User: What surface does this nanobody cover on the Cereibacter chaperone NapD?

Target: MREPEAHISSAILRVRPGEEAAVVRRVMAVPGCEVAAAGEGRLVVLIETESRGATGAALTELTLLEGVHSACMVYEQVEALKTLGEKA

Starting binder: QVQLVESGGGLVQAGGSLRLSCAASGFSLKFAYTHWYRQAPGKEREWVAAITPIKGTTHYADSVKGRFTISRDNAKNTVYLQMNSLKPEDTAVYYCNVNAIDRGGLGQSYWGQGTQVTVSS

Backbone model:
């Protein structure tokens, strides 16, 4: 029996300044990824997956994109139905 | 400036239906993990339902499965909670909660002020 989970993460991608638009398009092609902000050689990427393994795979794919210098996860939220709690 | 405004609450007889709305401004709900919570007087706040940002995957507390449906309209930047087959036990203030990513990539939590649902027997 499988617990429902949502894996929500964010990563900061470092890209060559001036290449943000091209890298945004490449990120948007990665399943489960969206660009929430871009500028000054950085992209803030939102990652939604079904598992920690899939999150790791997405991060690896992001680091391999043309124009990406680095990708660093800076936030992660993992929620299971039975462990959802109140947060302020 | 981020704001969340709940609406659609009211008084309804048991077995009835209501649709709650959570309208967001100041950011896009497409990038946010949105939840509905509820709190009855003297009780702890209880999680009810959630919708994920990118895929729109939905999750429900056992107490509302099959009766409540969460959905999102990205064009109106609004999340809904359709509540069917309402019971007196569903009486509570309903809050929407949004976990959104800031410019630094960190999660920030925002709450609306709530909308009252009262289910009479």
């Amino acid at each position: 029996m499988r617990e429902p989970e949502a894996h929500i993460s964010s990563a900061i991608l470092r890209v060559r300044p001036g290449e943000e638009a091209a890298v945004v398009r490449r990120v948007m092609a990665v399943p489960g990824c969206e660009v929430a902000a871009a500028g000054e050689g950085r992209l803030v990427v939102l990652i939604e997956t079904e598992s920690r393994g899939a999150t790791g795979a997405a991060l690896t794919e992001l680091t391999l994109l043309e124009g990406v210098h680095s990708a660093c996860m800076v936030y992660e939220q993992v929620e299971a139905l039975k462990t959802l709690g109140e947060k302020a | 400036q981020v704001q969340l405004v709940e609406s659609g609450g009211g008084l309804v007889q048991a077995g009835g239906s209501l649709r709650l709305s959570c309208a967001a401004s100041g950011f896009s709900l497409k990038f946010a993990y949105t939840h509905w919570y509820r709190q009855a007087p003297g009780k702890e706040r209880e999680w009810v339902a959630a919708i994920t940002p990118i895929k729109g995957t939905t999750h429900y507390a056992d107490s509302v499965k099959g009766r409540f449906t969460i959905s999102r309209d990205n064009a109106k930047n609004t999340v809904y909670l359709q509540m069917n087959s309402l019971k007196p036990e569903d009486t509570a203030v309903y809050y929407c909660n949004v976990n959104a990513i800031d410019r630094g990539g960190l999660g920030q939590s925002y709450w609306g002020q709530g909308t009252q649902v009262t289910v009479s027997s």

Expert: It covers a set of NapD strands, where hydrophobic I8 and L46 lie among S10 and the acidic E34, E48 and E79, plus part of the C-terminal tail. All structures and binding outcomes here are computed, not measured. Numbering is sequential along each chain, rather than following an antibody scheme.

User: What does the binder substitution pair T52N/N97E do?

Expert: Binder T52 hydrogen-bonds to target E48, while binder N97 has no stable partner. The candidate is predicted to bind much more weakly than the start. No reliable pose emerges, so disruption of that bond is only a possible cause.

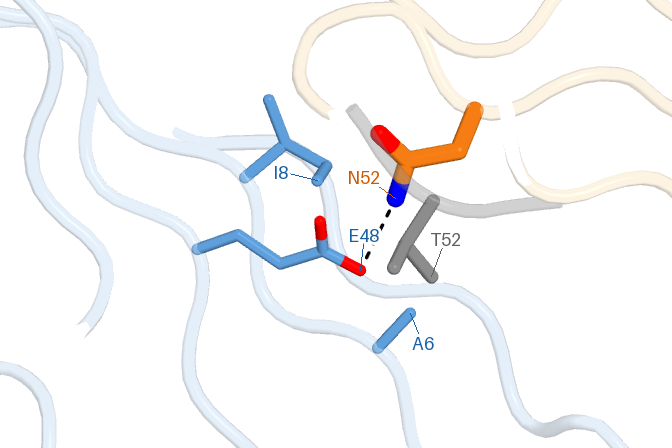
T52N beside target A6, I8 and E48, with the old side chain gray, the new one orange and target residues blue. Each close-up shows one of several predicted models, with close polar atoms joined by dashes; the description keeps to bonds found in a majority of the models.

User: And I54Q/G104L?

Expert: I54 rests against target G32, C33, E34, L46 and E48; binder G104 grazes target I12 and V74. Computed binding goes down. Glutamine keeps the backbone bond to target E48 but loses G32 and C33, suggesting isoleucine fills this site better. Leucine adds little.

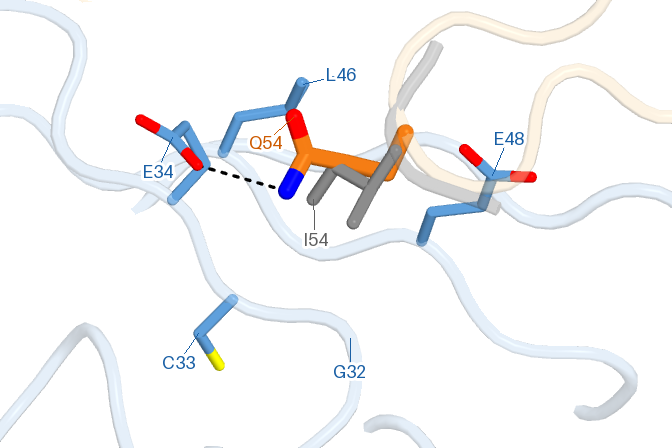
I54Q among target G32, C33, E34, L46 and E48.

User: What about F31I/P53S?

Expert: F31 contacts target E34, V35 and L46, and binder P53 meets target I8, L46 and E48. The calculation strongly disfavors the pair. Isoleucine trades target V35 for A36, while serine hydrogen-bonds to E48 but leaves I8 and L46, probably sacrificing useful hydrophobic contact.

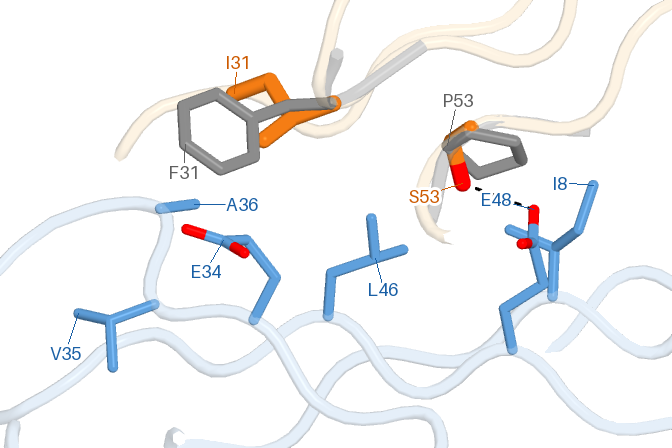
F31I/P53S with target I8, E34, V35, A36, L46 and E48.

User: How does K55F/H59Y fare?

Expert: K55 contacts target E48 and forms a salt bridge with E50; binder H59 lacks a steady contact. This candidate is predicted to bind more tightly and becomes the current lead. Phenylalanine keeps the backbone bond to target E48 and adds G32, while tyrosine reaches target L81. Aromatic packing may outweigh the lost salt bridge, though neither substitution is isolated.

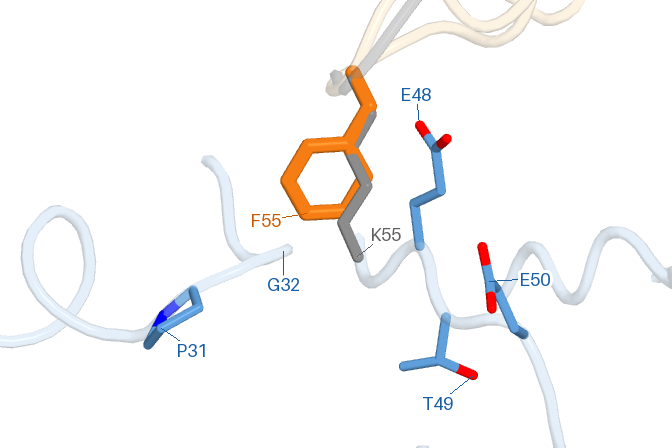
K55F near target G32, E48 and E50.

User: What happens with I54A/D102T/G107N?

Expert: I54 nestles between target G32 and E48, while binder D102 and G107 skim target V44 and Y75, respectively. The set is expected to reduce affinity sharply. Its pose is uncertain, but alanine plausibly leaves isoleucine's site underfilled.

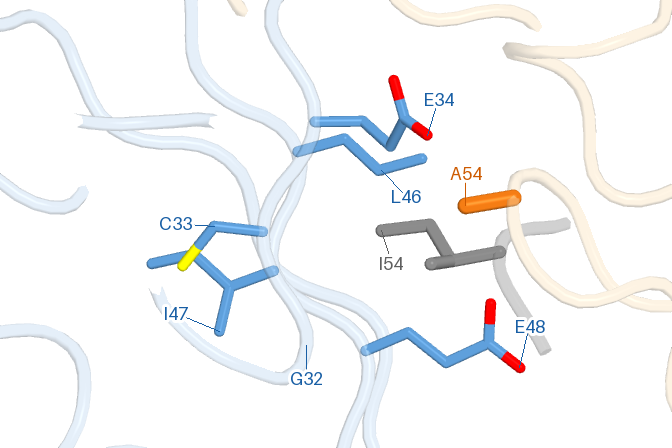
I54A amid target G32, E34, L46 and E48.

User: And P53L/F55Q/G105V?

Expert: Proline covers target I8 and L46, phenylalanine meets G32 and E48, and glycine's backbone hydrogen-bonds to target S10. Computed binding drops steeply. The binder shifts, leucine loses proline's packing, and valine touches target Y75 instead of bonding to S10. Either loss could contribute.

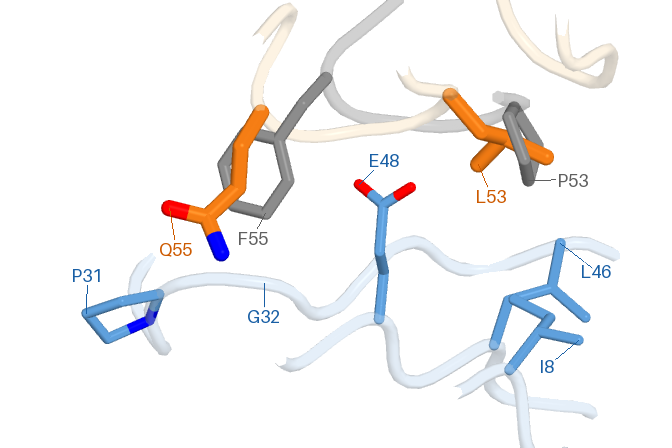
P53L/F55Q with target I8, G32, L46 and E48.

User: What of Y33L/P53E/L106S?

Expert: Tyrosine contacts target A6, I8 and E79, proline covers I8 and L46, and leucine brushes V74 and Y75. The change is predicted to weaken binding greatly. There is no dependable pose, though glutamate seems ill suited to a hydrophobic spot near target E48.

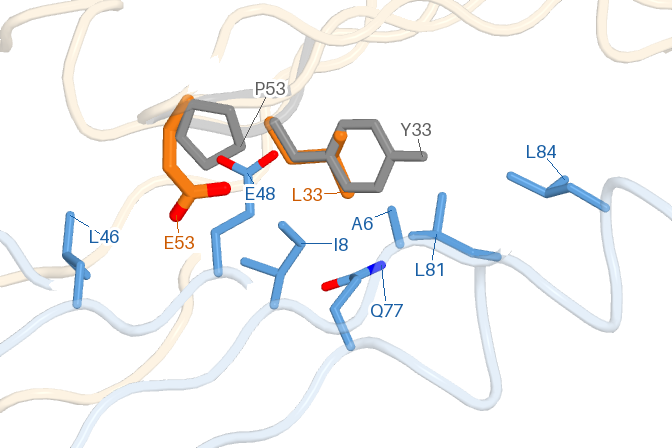
Y33L/P53E near target A6, I8, L46 and E48.

User: How about F31P/Y59N/G105D?

Expert: Phenylalanine lies against target E34 through A36 and L46, tyrosine touches L81, and glycine bonds to S10. This candidate is heavily disfavored by the calculation. It cannot be placed confidently, perhaps because all three binding loops are disturbed together.

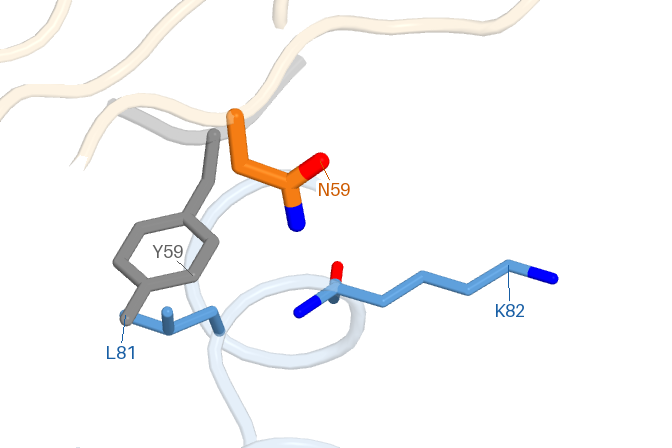
Y59N beside target L81 and K82.

User: And N99D/D102A/G105D?

Expert: N99 and D102 lightly touch target Q77 and V44, respectively, and glycine bonds to S10. Predicted binding is much weaker. In a shifted pose, the S10 bond disappears, alanine grazes target A36, and binder D99 sits near target E79, where like charges probably repel.

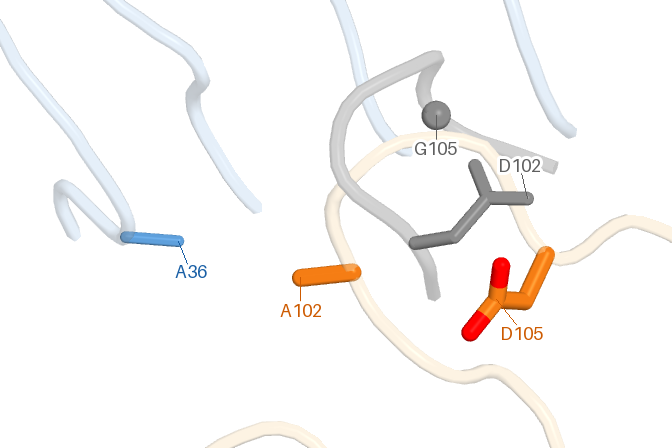
D102A/G105D with target A36, the old binder overlaid on the new pose.

User: What does P53L/F55R/G104A do?

Expert: Proline covers target I8 and L46, phenylalanine meets G32 and E48, and glycine skims I12, R42 and V74. Computed binding falls sharply. Leucine retains proline's partners, alanine stays peripheral, and arginine pairs with target E50 but leaves G32. Binder I101 also loses target S10 and A36, so the salt bridge may not repay the lost packing.

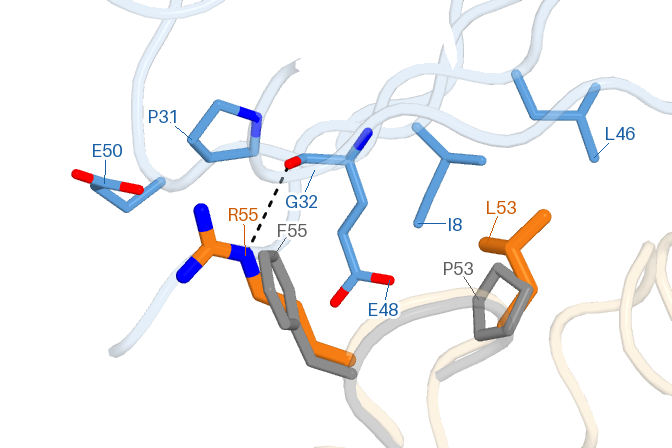
P53L/F55R with target I8, G32, L46, E48 and E50.

User: And K30S/Y59H/L106G?

Expert: Lysine forms a salt bridge with target E34, tyrosine contacts L81, and leucine brushes V74 and Y75. These substitutions are expected to reduce affinity. Histidine and glycine keep the same neighbors, but serine only grazes target L46, making the missing bridge a plausible cause.

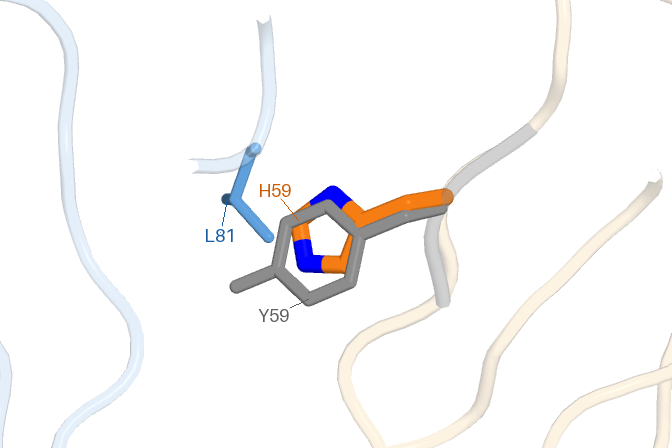
Y59H beside target L81.

User: What about F31L/I101P/G107K?

Expert: Phenylalanine contacts target E34 through A36 and L46; isoleucine meets S10, A36, L46 and Y75; glycine just reaches Y75. The trio is predicted to strengthen binding and is carried into the current lead. Leucine loses target V35 and proline retains only L46, but lysine now lies against Y75 and binder L106 against target V74. Proline might stiffen CDR3 helpfully, although the contributions cannot be separated.

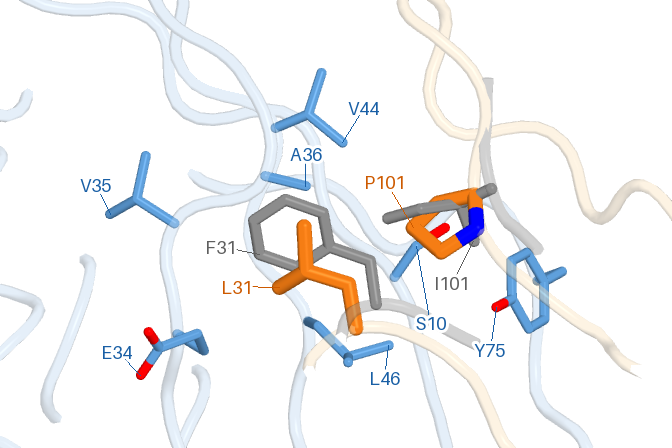
F31L/I101P with target S10, V35, A36, L46 and Y75.

User: How does I54M/K107L compare?

Expert: Isoleucine sits against target G32 through E34, L46 and E48, and lysine against Y75. The candidate is predicted to bind far more weakly than the current lead. Both replacements keep those partners, and methionine adds target I47, so the contacts do not explain the result.

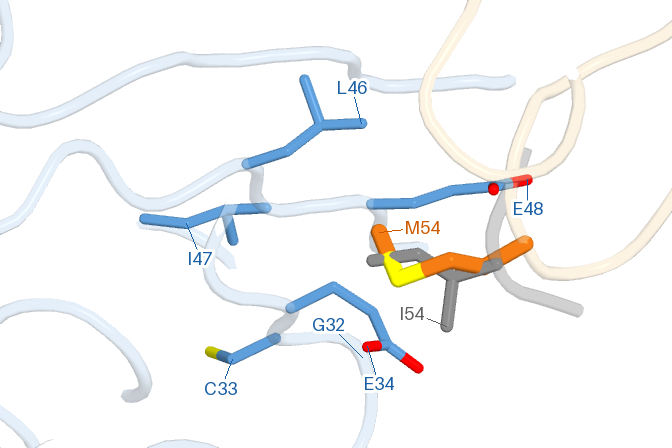
I54M among target G32, E34, L46, I47 and E48.

User: And Y33V/F55Y?

Expert: Y33 touches target A6, I8 and Q77 and hydrogen-bonds to E79; binder F55 meets target G32 and E48. The calculation favors this pair, which joins the current lead. Valine keeps packing against target I8, Q77 and E79, and the new tyrosine hydrogen-bonds to G32's backbone. Binder H35 now bonds to target E79, and binder Y59 to target A6's backbone, possibly because the smaller valine makes room.

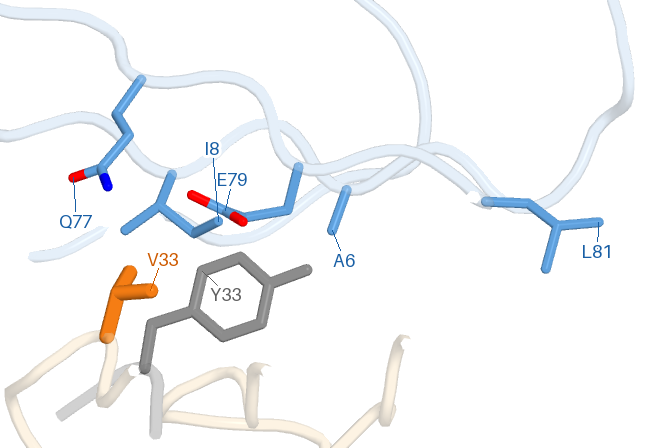
Y33V near target A6, I8, Q77 and E79.

User: What happens with Y55F/G105A?

Expert: Tyrosine hydrogen-bonds to target G32, and glycine to S10. Computed binding goes down substantially. The pose moves and both bonds vanish: phenylalanine lacks the hydroxyl, and alanine may not fit the backbone arrangement that glycine allows.

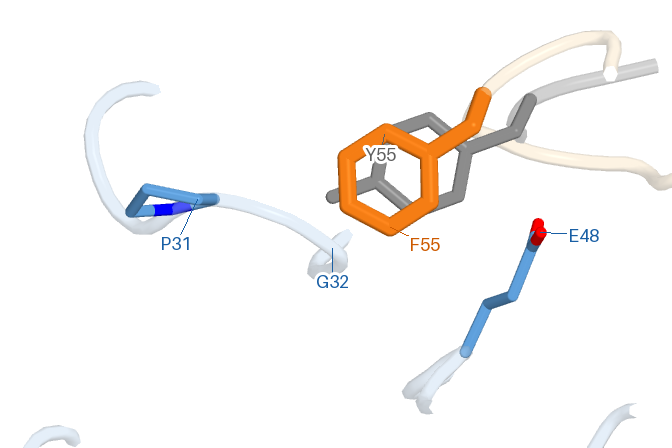
Y55F beside target P31, G32 and E48.

User: And D102W/G105S?

Expert: Aspartate grazes target V44, while glycine bonds to S10. The pair is expected to reduce affinity greatly. Tryptophan gains target A36, but serine has no lasting contact, and binder H35 loses its bond to target E79. The lost hydrogen bonds probably outweigh the added packing.

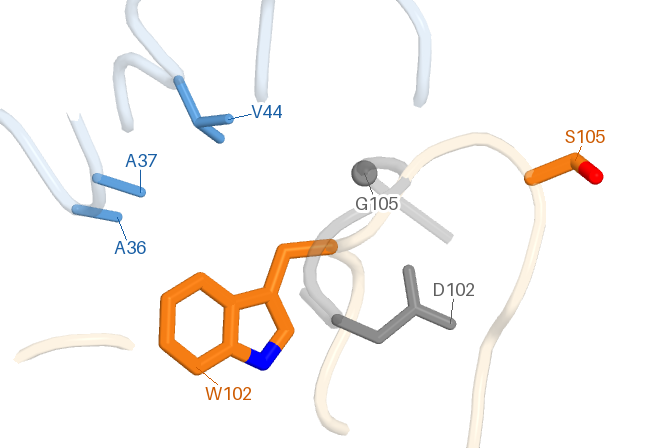
D102W/G105S with target A36, A37 and V44, the old binder overlaid on the new pose.

User: What of K30Y/N99Y/R103K?

Expert: Lysine now only skims target L46, asparagine rests on Q77, and arginine brushes A37, R42 and V44. The calculation strongly disfavors this candidate. Without a trustworthy pose, crowding by the bulky tyrosines remains a guess.

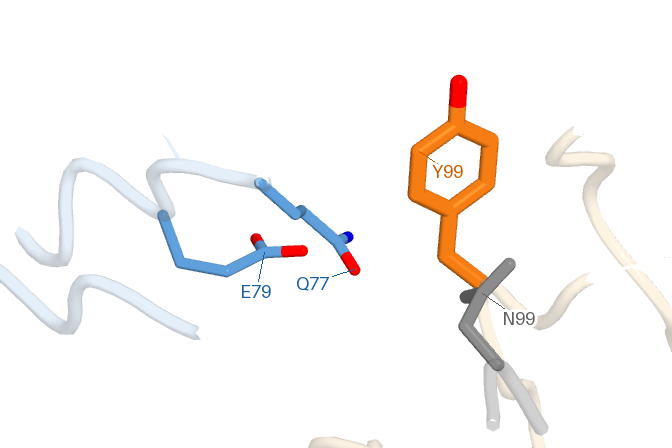
N99Y near target Q77 and E79.

User: How about L31D/I54L?

Expert: L31 covers target A36 and L46, and binder I54 fills its site between target G32 and E48. The pair is predicted to weaken binding severely. The pose is unresolved, but aspartate would bring charge to a hydrophobic patch, and leucine's different branching may fit poorly.

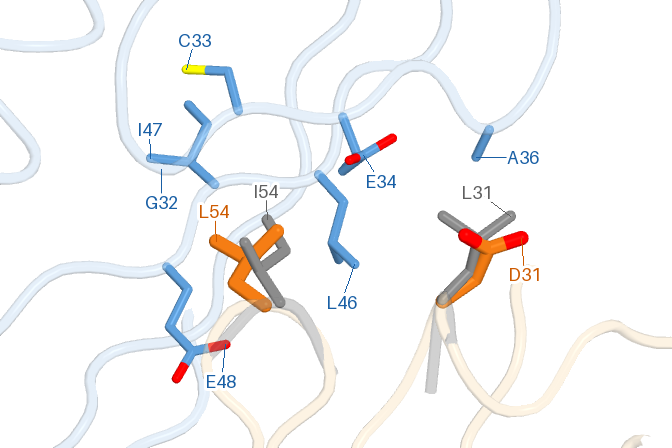
L31D/I54L with target G32, E34, A36, L46 and E48, the variant overlaid on the earlier pose.

User: Which design comes out best overall?

Expert: The one carrying F31L/Y33V/K55Y/H59Y/I101P/G107K, which is predicted to bind far more tightly than the start, with a confidently modelled interface.

Its sequence: QVQLVESGGGLVQAGGSLRLSCAASGFSLKLAVTHWYRQAPGKEREWVAAITPIYGTTYYADSVKGRFTISRDNAKNTVYLQMNSLKPEDTAVYYCNVNAPDRGGLKQSYWGQGTQVTVSS

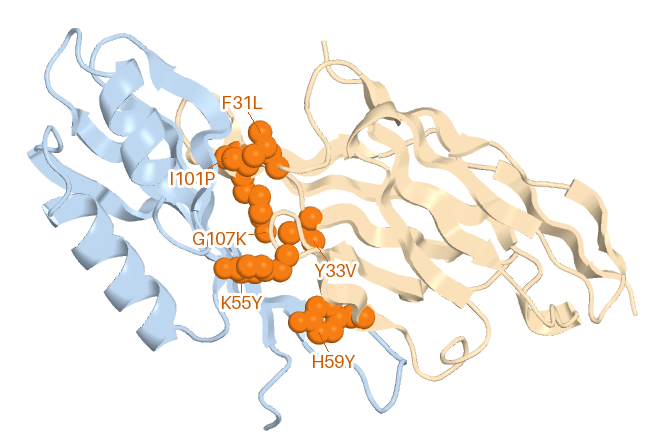
The whole complex, with the target pale blue, the binder pale orange and side chains that differ from the start as orange spheres.

User: What does this target want from a binder?

Expert: The predictions favor compact nonpolar side chains, binder L31, V33, P53, I54 and P101, over the patch around target I8 and L46. Hydrogen bonds surround it: binder T52 and the backbones of I54 and Y55 engage target E48, binder H35 engages target E79, and binder G105 engages target S10. Tyrosines suit binder positions 55 and 59, both packing and bonding to the target's backbone, while binder L106 and K107 cover target V74 and Y75.

Because substitutions come in groups, individual preferences are inferences. Still, every candidate replacing binder P53, I54 or G105 is disfavored. The predictions also argue against adding acidic residues near the hydrophobic patch or the target's glutamates, and against trading aromatic packing at binder position 55 for a salt bridge.